Reading mutations in a minibinder for a response regulator

The target is a response regulator transcription factor from Actinomycetes, possibly just one domain of it: PGRTTLAPAVADRLMQRLRSPHSSLTQRETEVLSLVAEGLSNQGIGRRLHLTEGTVKSHLARIFAKLGVESRTAAVATATDLGLIRR

The starting binder is a 73-residue miniprotein: SFRKIINEYAENFNVLEQMLKELISESQKKRLINSFKDEYEDAKMDGEVSEELEKLYKDLLKAYKKLLKKFNQ

Computed backbone of the complex, before any changes:
């Protein structure tokens, strides 16, 4: 494992990921939404991730569009239901 | 980091190239390309895309588009 046998396993995971329509959040978007779920404000998220509050708001706008929601509460609930974040 | 994401996409490119016999729908191809573009746009907003990484991203994205045209042929 890790060399030849990993290629088939990686291929299977890659194909499964291609079939899933709900794995559209980027790595950064997942981090931002997880911090929202923890209760951090946009300013708090910015401090944690070394981003401006404006940049955090831009990530949230993209998250809301991808999830089809209009609020932080709905985003956390939807993403949790879809298994995109925990808790 | 965007460099880590570039490296992951490059590794996945090599795996995909070995899988040319598999069937991939047009919507799946589009989602793969759009996911890579989304990672780039987020990294760009964060200020994490150097000139070097910009070039690597553009070259790899072009390679992906060319590779995916070969699937289902």
């Amino acid at each position: 494992p890790g060399r030849t046998t990993l290629a088939p396993a990686v291929a299977d995971r890659l194909m499964q990921r291609l079939r899933s329509p709900h794995s559209s959040l980027t790595q950064r978007e997942t981090e931002v939404l997880s911090l929202v779920a923890e209760g951090l404000s946009n300013q708090g998220i910015g401090r944690r991730l070394h981003l401006t509050e404006g940049t955090v708001k831009s990530h949230l706008a993209r998250i809301f569009a991808k999830l089809g929601v209009e609020s932080r509460t709905a985003a956390v609930a939807t993403a949790t239901d879809l298994g995109l974040i925990r808790r | 980091s965007f460099r880590k994401i570039i490296n992951e996409y490059a590794e996945n490119f090599n795996v995909l190239e070995q899988m040319l016999k598999e069937l991939i729908s047009e919507s799946q191809k589009k989602r793969l390309i759009n996911s890579f573009k989304d990672e780039y746009e987020d990294a760009k907003m964060d200020g994490e895309v150097s000139e070097e990484l910009e070039k690597l991203y553009k070259d790899l994205l072009k390679a992906y588009k060319k590779l995916l045209k070969k699937f289902n042929q």

The target's site has a greasy helical face (Val10, Ala11, Leu14, Met15, Leu18) edged by Arg13 and Arg17. A loop leads through Thr26 to a polar, largely positive surface that includes Arg28, His59, Arg62 and Lys66. The binder meets it mainly with its first two helices and their adjoining loops.

Every structure and binding effect here is computed, not measured. Each variant mutates the running best, which at first is the starting binder.

Q: Binder Val15 rests on target Val10 and Ala11, and Arg31 hydrogen-bonds to the backbone of target Leu18. Asp38 forms salt bridges with target Arg62 and Lys66, while Asp46 meets target Arg28, Leu51 and His59. With V15I, R31K, D38E and D46A, would predicted binding remain the same?

A: No, it would fall sharply, with no reliable bound arrangement. Three mutations are conservative, but alanine can neither pair with Arg28 nor hydrogen-bond through its side chain to His59, making D46A a plausible suspect.

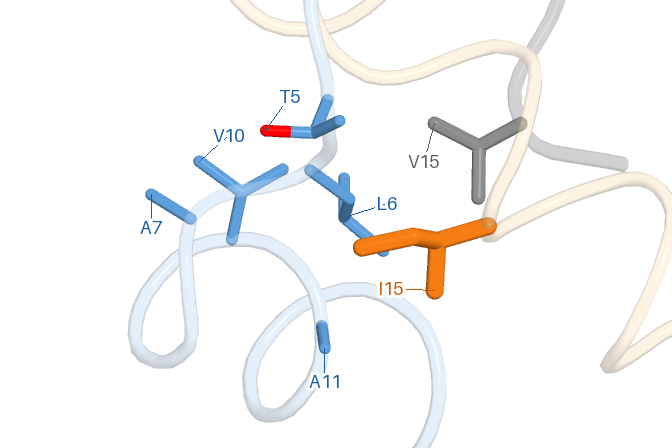
V15I near target Val10 and Ala11, with the old side chain gray, the new one orange and target residues blue. Dashes in these pictures mark polar contacts in a single prediction; a bond that most other predictions lack is treated as absent in the text.

Q: Binder Ile24, in a loop, lies against target Met15, and Asp46 pairs with target Arg28. True or false: I24M with D46L strengthens predicted binding.

A: False; it gets much weaker, and the binder's placement becomes uncertain. Leucine might suit target Leu51, but it offers Arg28 and His59 no polar partner. The methionine could also contribute.

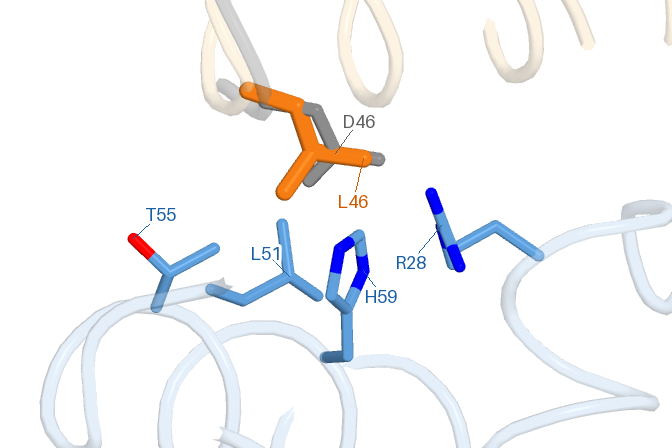
D46L, overlaid on the earlier pose, with target Arg28, Leu51 and His59.

Q: Binder Leu32 touches target Leu18, and Asp46 bonds to target Arg28 and His59. Are L32Q and D46R likely to make the binder stickier?

A: No, it is predicted to be far less sticky, with no dependable fit. Arginine would face the like charge of Arg28, while glutamine puts a polar group against a greasy neighbor. Either could hurt.

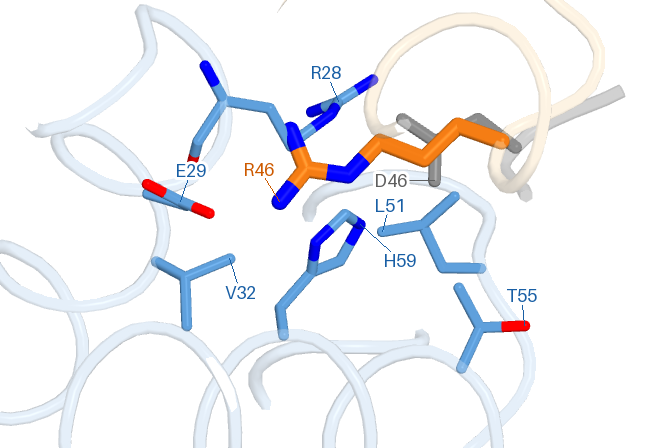
D46R, overlaid on the earlier pose, with target Arg28, Glu29, Leu51 and His59.

Q: Binder Leu23 grazes target Met15, and Leu32 meets target Leu18. Asp38 pairs with target Arg62 and Lys66, and Glu39 contacts target Thr26 and the Gln27 backbone. What are L23Q, L32V, D38H and E39R likely to do to binding?

A: They are predicted to diminish it greatly, leaving the complex poorly defined. Losing two acids and adding an arginine probably suits this positive surface badly, though the leucine mutations may share the blame.

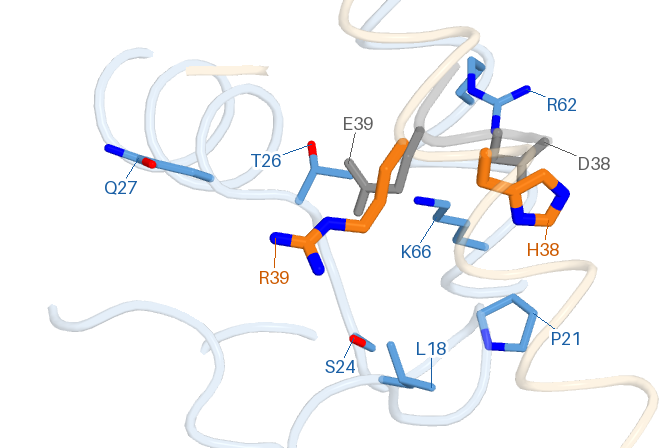
D38H and E39R near target Thr26, Gln27, Arg62 and Lys66.

Q: Binder Arg31 bonds to the backbone of target Leu18, and Glu41 only brushes target Arg62. Would R31W and E41N likely compromise the binder's hold?

A: Yes, the predicted hold weakens. Trp31 settles against target Pro21 and His22 without the backbone bond, Asn41 makes no lasting contact, and binder Val15 leaves target Val10 and Ala11. The new ring's packing apparently does not repay these losses.

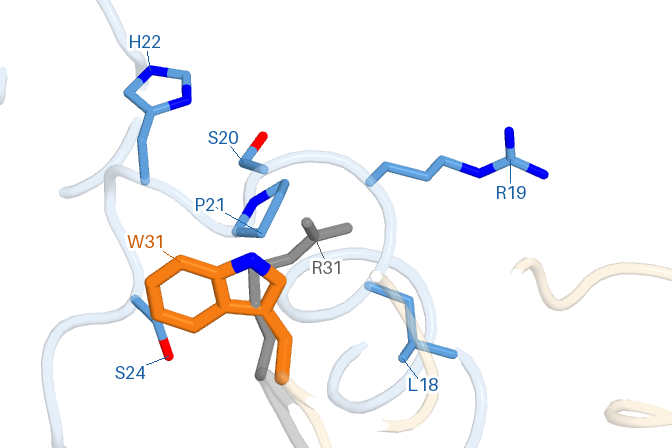
R31W beside target Leu18, Pro21 and His22.

Q: In the binder's first helix, Asn12 touches target Leu14, while in the following loop Ile24 touches target Met15. If N12Y and I24V were the only differences, would predicted binding remain the same?

A: No, it would increase, and this variant becomes the running best. Tyr12 spans target Val10 and Leu14, and Val24 reaches both Met15 and Leu18. Binder Glu11 gains contacts with target Val10 and Arg13, and Arg31 adds a bond to the target's Ser20 backbone, although Leu32 leaves target Leu18. Fuller coverage of the greasy face probably helps, but neither mutation can be credited alone.

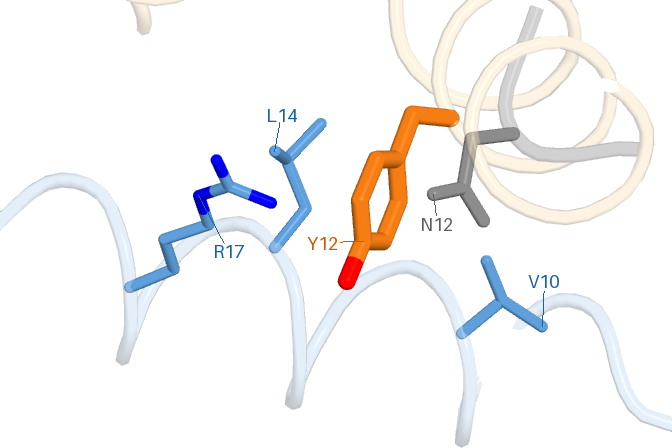
N12Y with target Val10, Leu14 and Arg17.

Q: Binder Leu20 now lies on target Ala11 and Met15, and Asp46 still meets target Arg28, Leu51 and His59. True or false: L20I with D46E strengthens predicted binding.

A: False; it gets weaker. Glu46 keeps all those partners, but Ile20 loses contact, and binder Asp38 loses its salt bridge to target Arg62. The longer acid may nudge the second helix out of place, though the loop mutation could matter too.

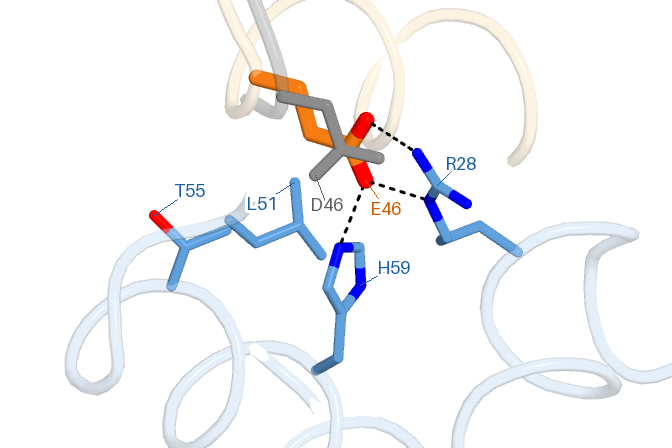
D46E with target Arg28, Leu51 and His59.

Q: Binder Arg31 bonds to the target backbone at Leu18 and Ser20, and Leu32 rests on target Leu14 and Arg17. Glu39 meets target Thr26 and Gln27, and Asp46 pairs with target Arg28. Are R31T, L32H, E39T and D46Q likely to make the binder stickier?

A: No, predicted stickiness drops steeply, and no convincing complex emerges. Threonine is probably too short to replace either long side chain, and glutamine lacks the charge to pair with Arg28.

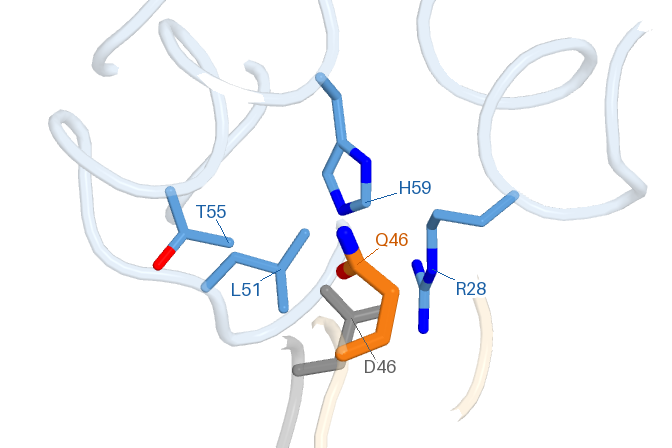
D46Q, overlaid on the earlier pose, with target Arg28, Leu51 and His59.

Q: Binder Leu20 touches target Ala11 and Met15, Lys29 has no regular partner, and Ser35 skims target Arg17. Asp42 bonds to target Thr26, touches His59 and pairs with Arg62, but sits close to the target's negative Glu29. What are L20P, K29I, S35E and D42S likely to do to binding?

A: They are predicted to enhance it, and all four carry forward into the running best. Glu35 forms a salt bridge with target Arg17, which also gains binder Glu8 and Arg31 as partners. Ser42 keeps the Thr26 hydrogen bond, giving up the Arg62 pairing but shedding its own repulsion with Glu29. Better charge matching is a reasonable explanation, though no mutation is isolated. Pro20 and Ile29 make no steady contact, so Leu20's packing appears dispensable.

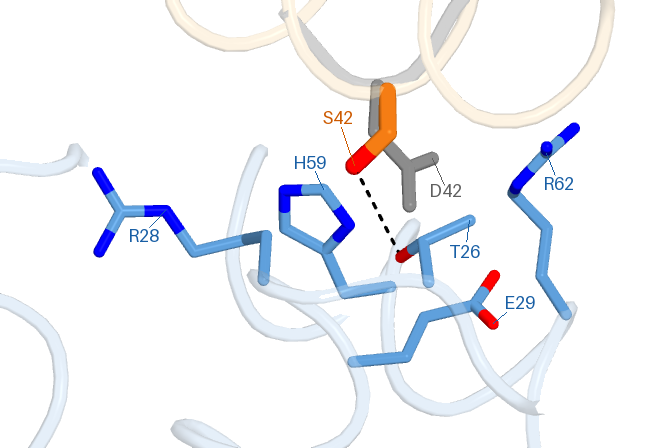
D42S among target Thr26, Glu29, His59 and Arg62.

Q: Neither Lys4 in the binder's first helix nor Ser25 in a binder loop consistently touches the target. Would K4D and S25T likely compromise the hold?

A: Unlikely; the predicted hold stays about the same, and the running best is unchanged. Both new residues also stay off the target, which may be why even a charge reversal is tolerated.

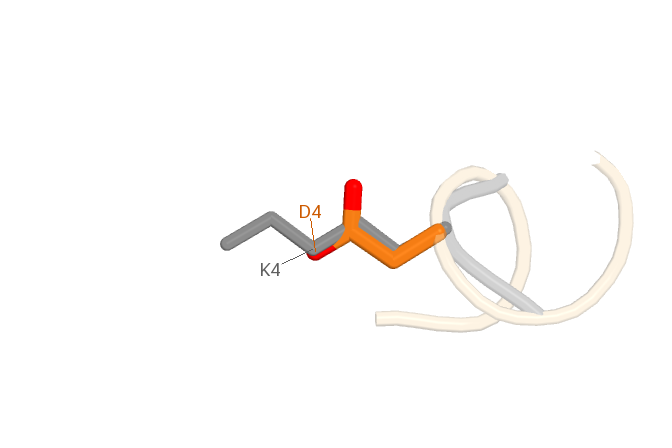
K4D, with no target residue near enough to draw.

Q: Binder Ile5 touches target Gln27, Tyr9 hydrogen-bonds to target Arg17, and Leu16 rests on target Leu14. Asp38 pairs with target Arg62 and Lys66, while lying near Thr26 and Glu29. With I5M, Y9H, L16Y and D38N, would predicted binding remain the same?

A: No, it would decrease greatly. Met5 and Tyr16 keep the old contacts, but His9 only grazes Arg17, and neutral Asn38 loses the salt bridges. Binder Glu8 also lets go of Arg17. Weaker polar contacts in both regions probably outweigh new ones to target His22.

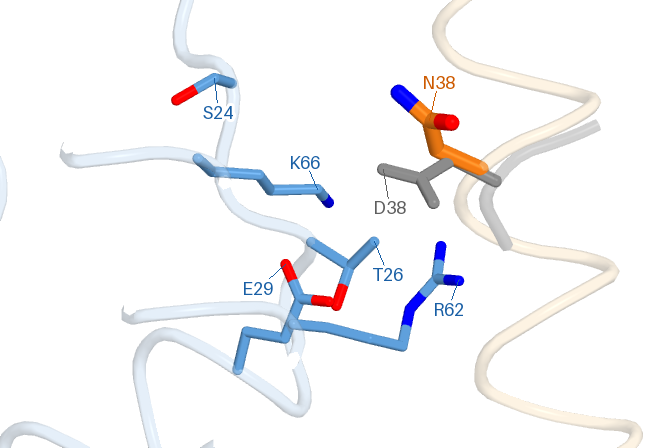
D38N near target Thr26, Glu29, Arg62 and Lys66.

Q: Binder Ser25 and, in the third helix, Tyr64 have no steady target partners. True or false: S25T with Y64F strengthens predicted binding.

A: False; it is essentially unchanged, and neither mutation is kept. Both positions remain off the interface. Binder Val24 shifts from target Leu18 to Met15, and Arg31 stops packing against Leu18, with little apparent consequence.

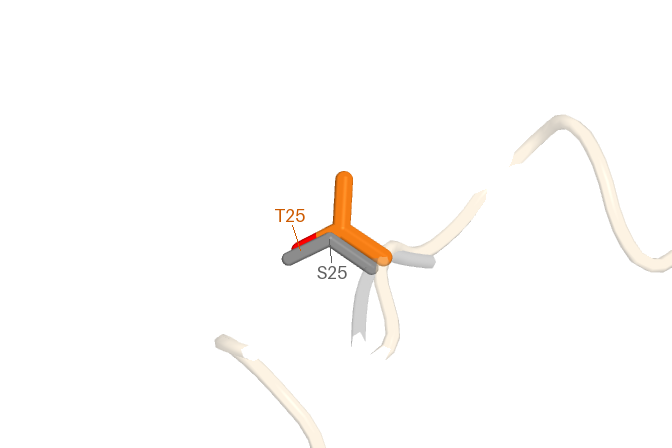
S25T, with no target residue within drawing range.

Q: Binder Glu35 pairs with target Arg17, and Asp38 with target Arg62 and Lys66. Glu41 brushes target Arg62, and Ser42 bonds to target Thr26. Are E35Y, D38E, E41K and S42P likely to make the binder stickier?

A: No, it is predicted to be much less sticky, with no trustworthy placement. Tyrosine cannot form the salt bridge, lysine brings positive charge near Arg62, and proline may distort the second helix. The cost of each is unknown.

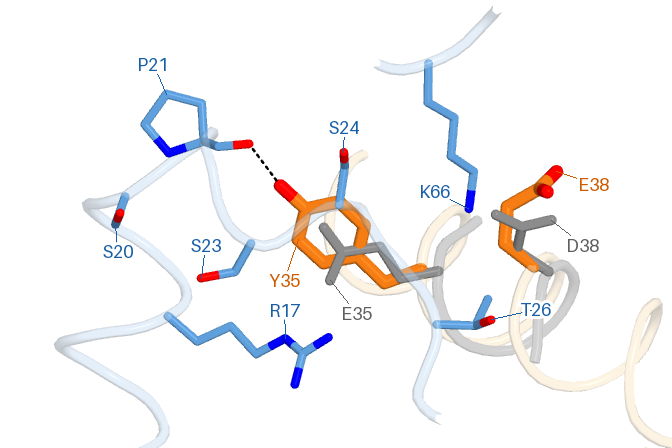
E35Y and D38E near target Arg17, Thr26 and Lys66.

Q: Binder Tyr12 covers target Val10, Leu14 and Arg17. Asp38 pairs with target Arg62 and Lys66, while Asp46 and Glu48 both pair with target Arg28. What are Y12E, D38Y, D46N and E48M likely to do to binding?

A: They are predicted to diminish it severely, and the bound arrangement becomes unclear. The variant strips the positive surface of its acidic partners and puts a charge on the greasy face, both plausible causes.

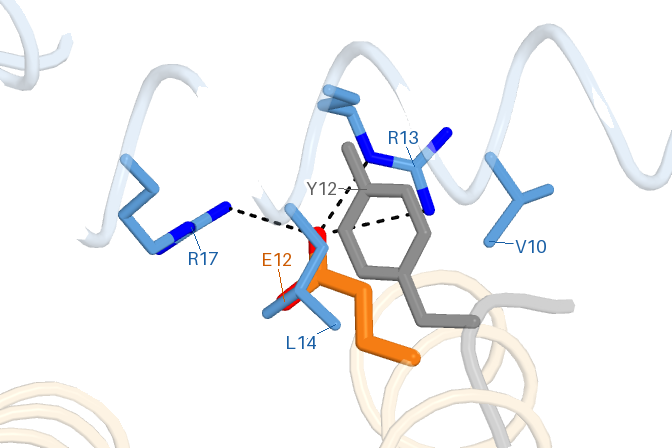
Y12E with target Val10, Arg13, Leu14 and Arg17.

Q: Tyr64 and Lys65, in the binder's third helix, make no lasting target contact. Would Y64F and K65E likely compromise the hold?

A: Unlikely; the predicted hold is about the same, so the running best stands. The replacements also stay clear of the target, suggesting that added negative charge does little without a partner nearby.

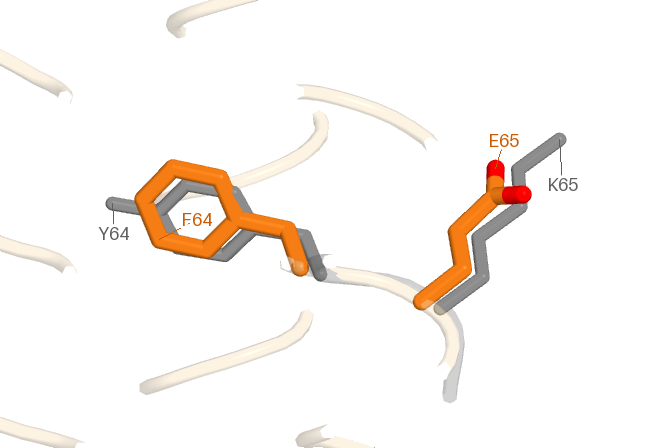
Y64F and K65E, with no target residue close enough to show.

Q: Binder Tyr12 lies on the greasy face, and Arg31 bonds to the target backbone at Arg17, Leu18 and Ser20. Glu39 meets target Thr26 and Gln27, and Met45 rests on target Ser58, His59 and Arg62. With Y12M, R31Q, E39S and M45W, would predicted binding remain the same?

A: No, it would fall a long way, with no well-defined complex. Glutamine and serine may be too short to preserve the backbone bonds, methionine lacks tyrosine's broad ring, and tryptophan may crowd its neighbors.

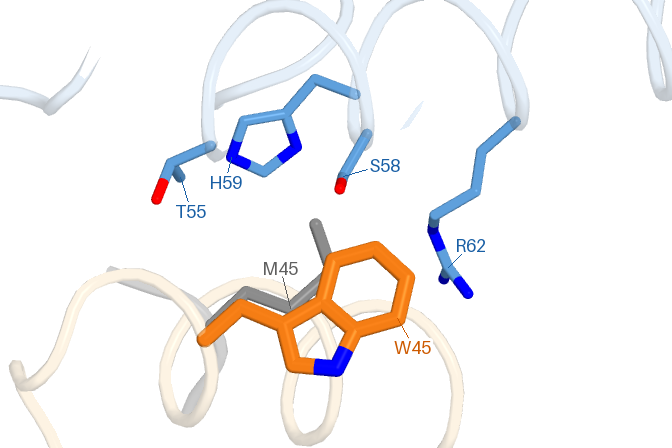
M45W, overlaid on the earlier pose, with target Thr55, Ser58, His59 and Arg62.

The best design overall carries N12Y, L20P, I24V, K29I, S35E and D42S. It is predicted to bind far better than the starting binder, through a confidently modelled interface: SFRKIINEYAEYFNVLEQMPKELVSESQIKRLINEFKDEYESAKMDGEVSEELEKLYKDLLKAYKKLLKKFNQ

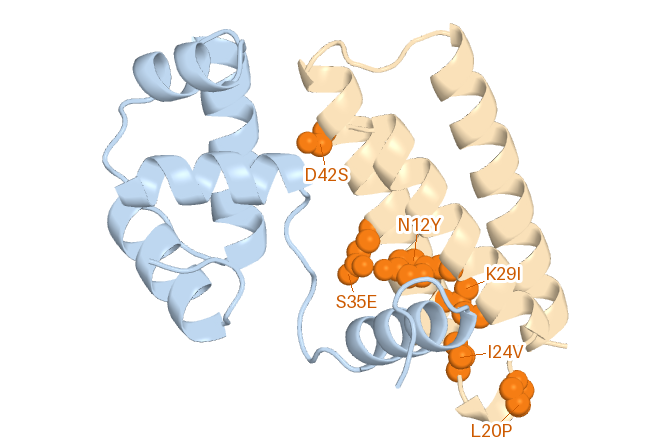
The final complex, with the target pale blue, the binder pale orange and the mutated side chains as orange spheres.

On the target's greasy face, the predictions favor nonpolar coverage: an aromatic ring at binder position 12, supported by Val15, Leu16, Met19 and Val24. Along its edge, they favor binder Glu8, Tyr9 and Glu35 at target Arg17, Glu11 at target Arg13, and a long arginine at position 31 bonding to the target backbone.

On the polar surface, they favor binder Asp38 facing target Arg62 and Lys66, and Asp46 and Glu48 facing target Arg28. Between these, binder Glu39 and a small, neutral Ser42 meet target Thr26, while Met45 lies against target His59. Every variant altering binder position 31, 32, 38, 39 or 46 is predicted to bind more weakly, although always alongside other mutations, so the individual preferences are inferences.

The predictions argue against removing or lengthening the aspartates at 38 and 46, bringing positive charge to the basic surface, or making Leu32 polar. Mutations tried at binder positions 4, 25, 64 and 65, away from the interface, leave predicted binding about where it was.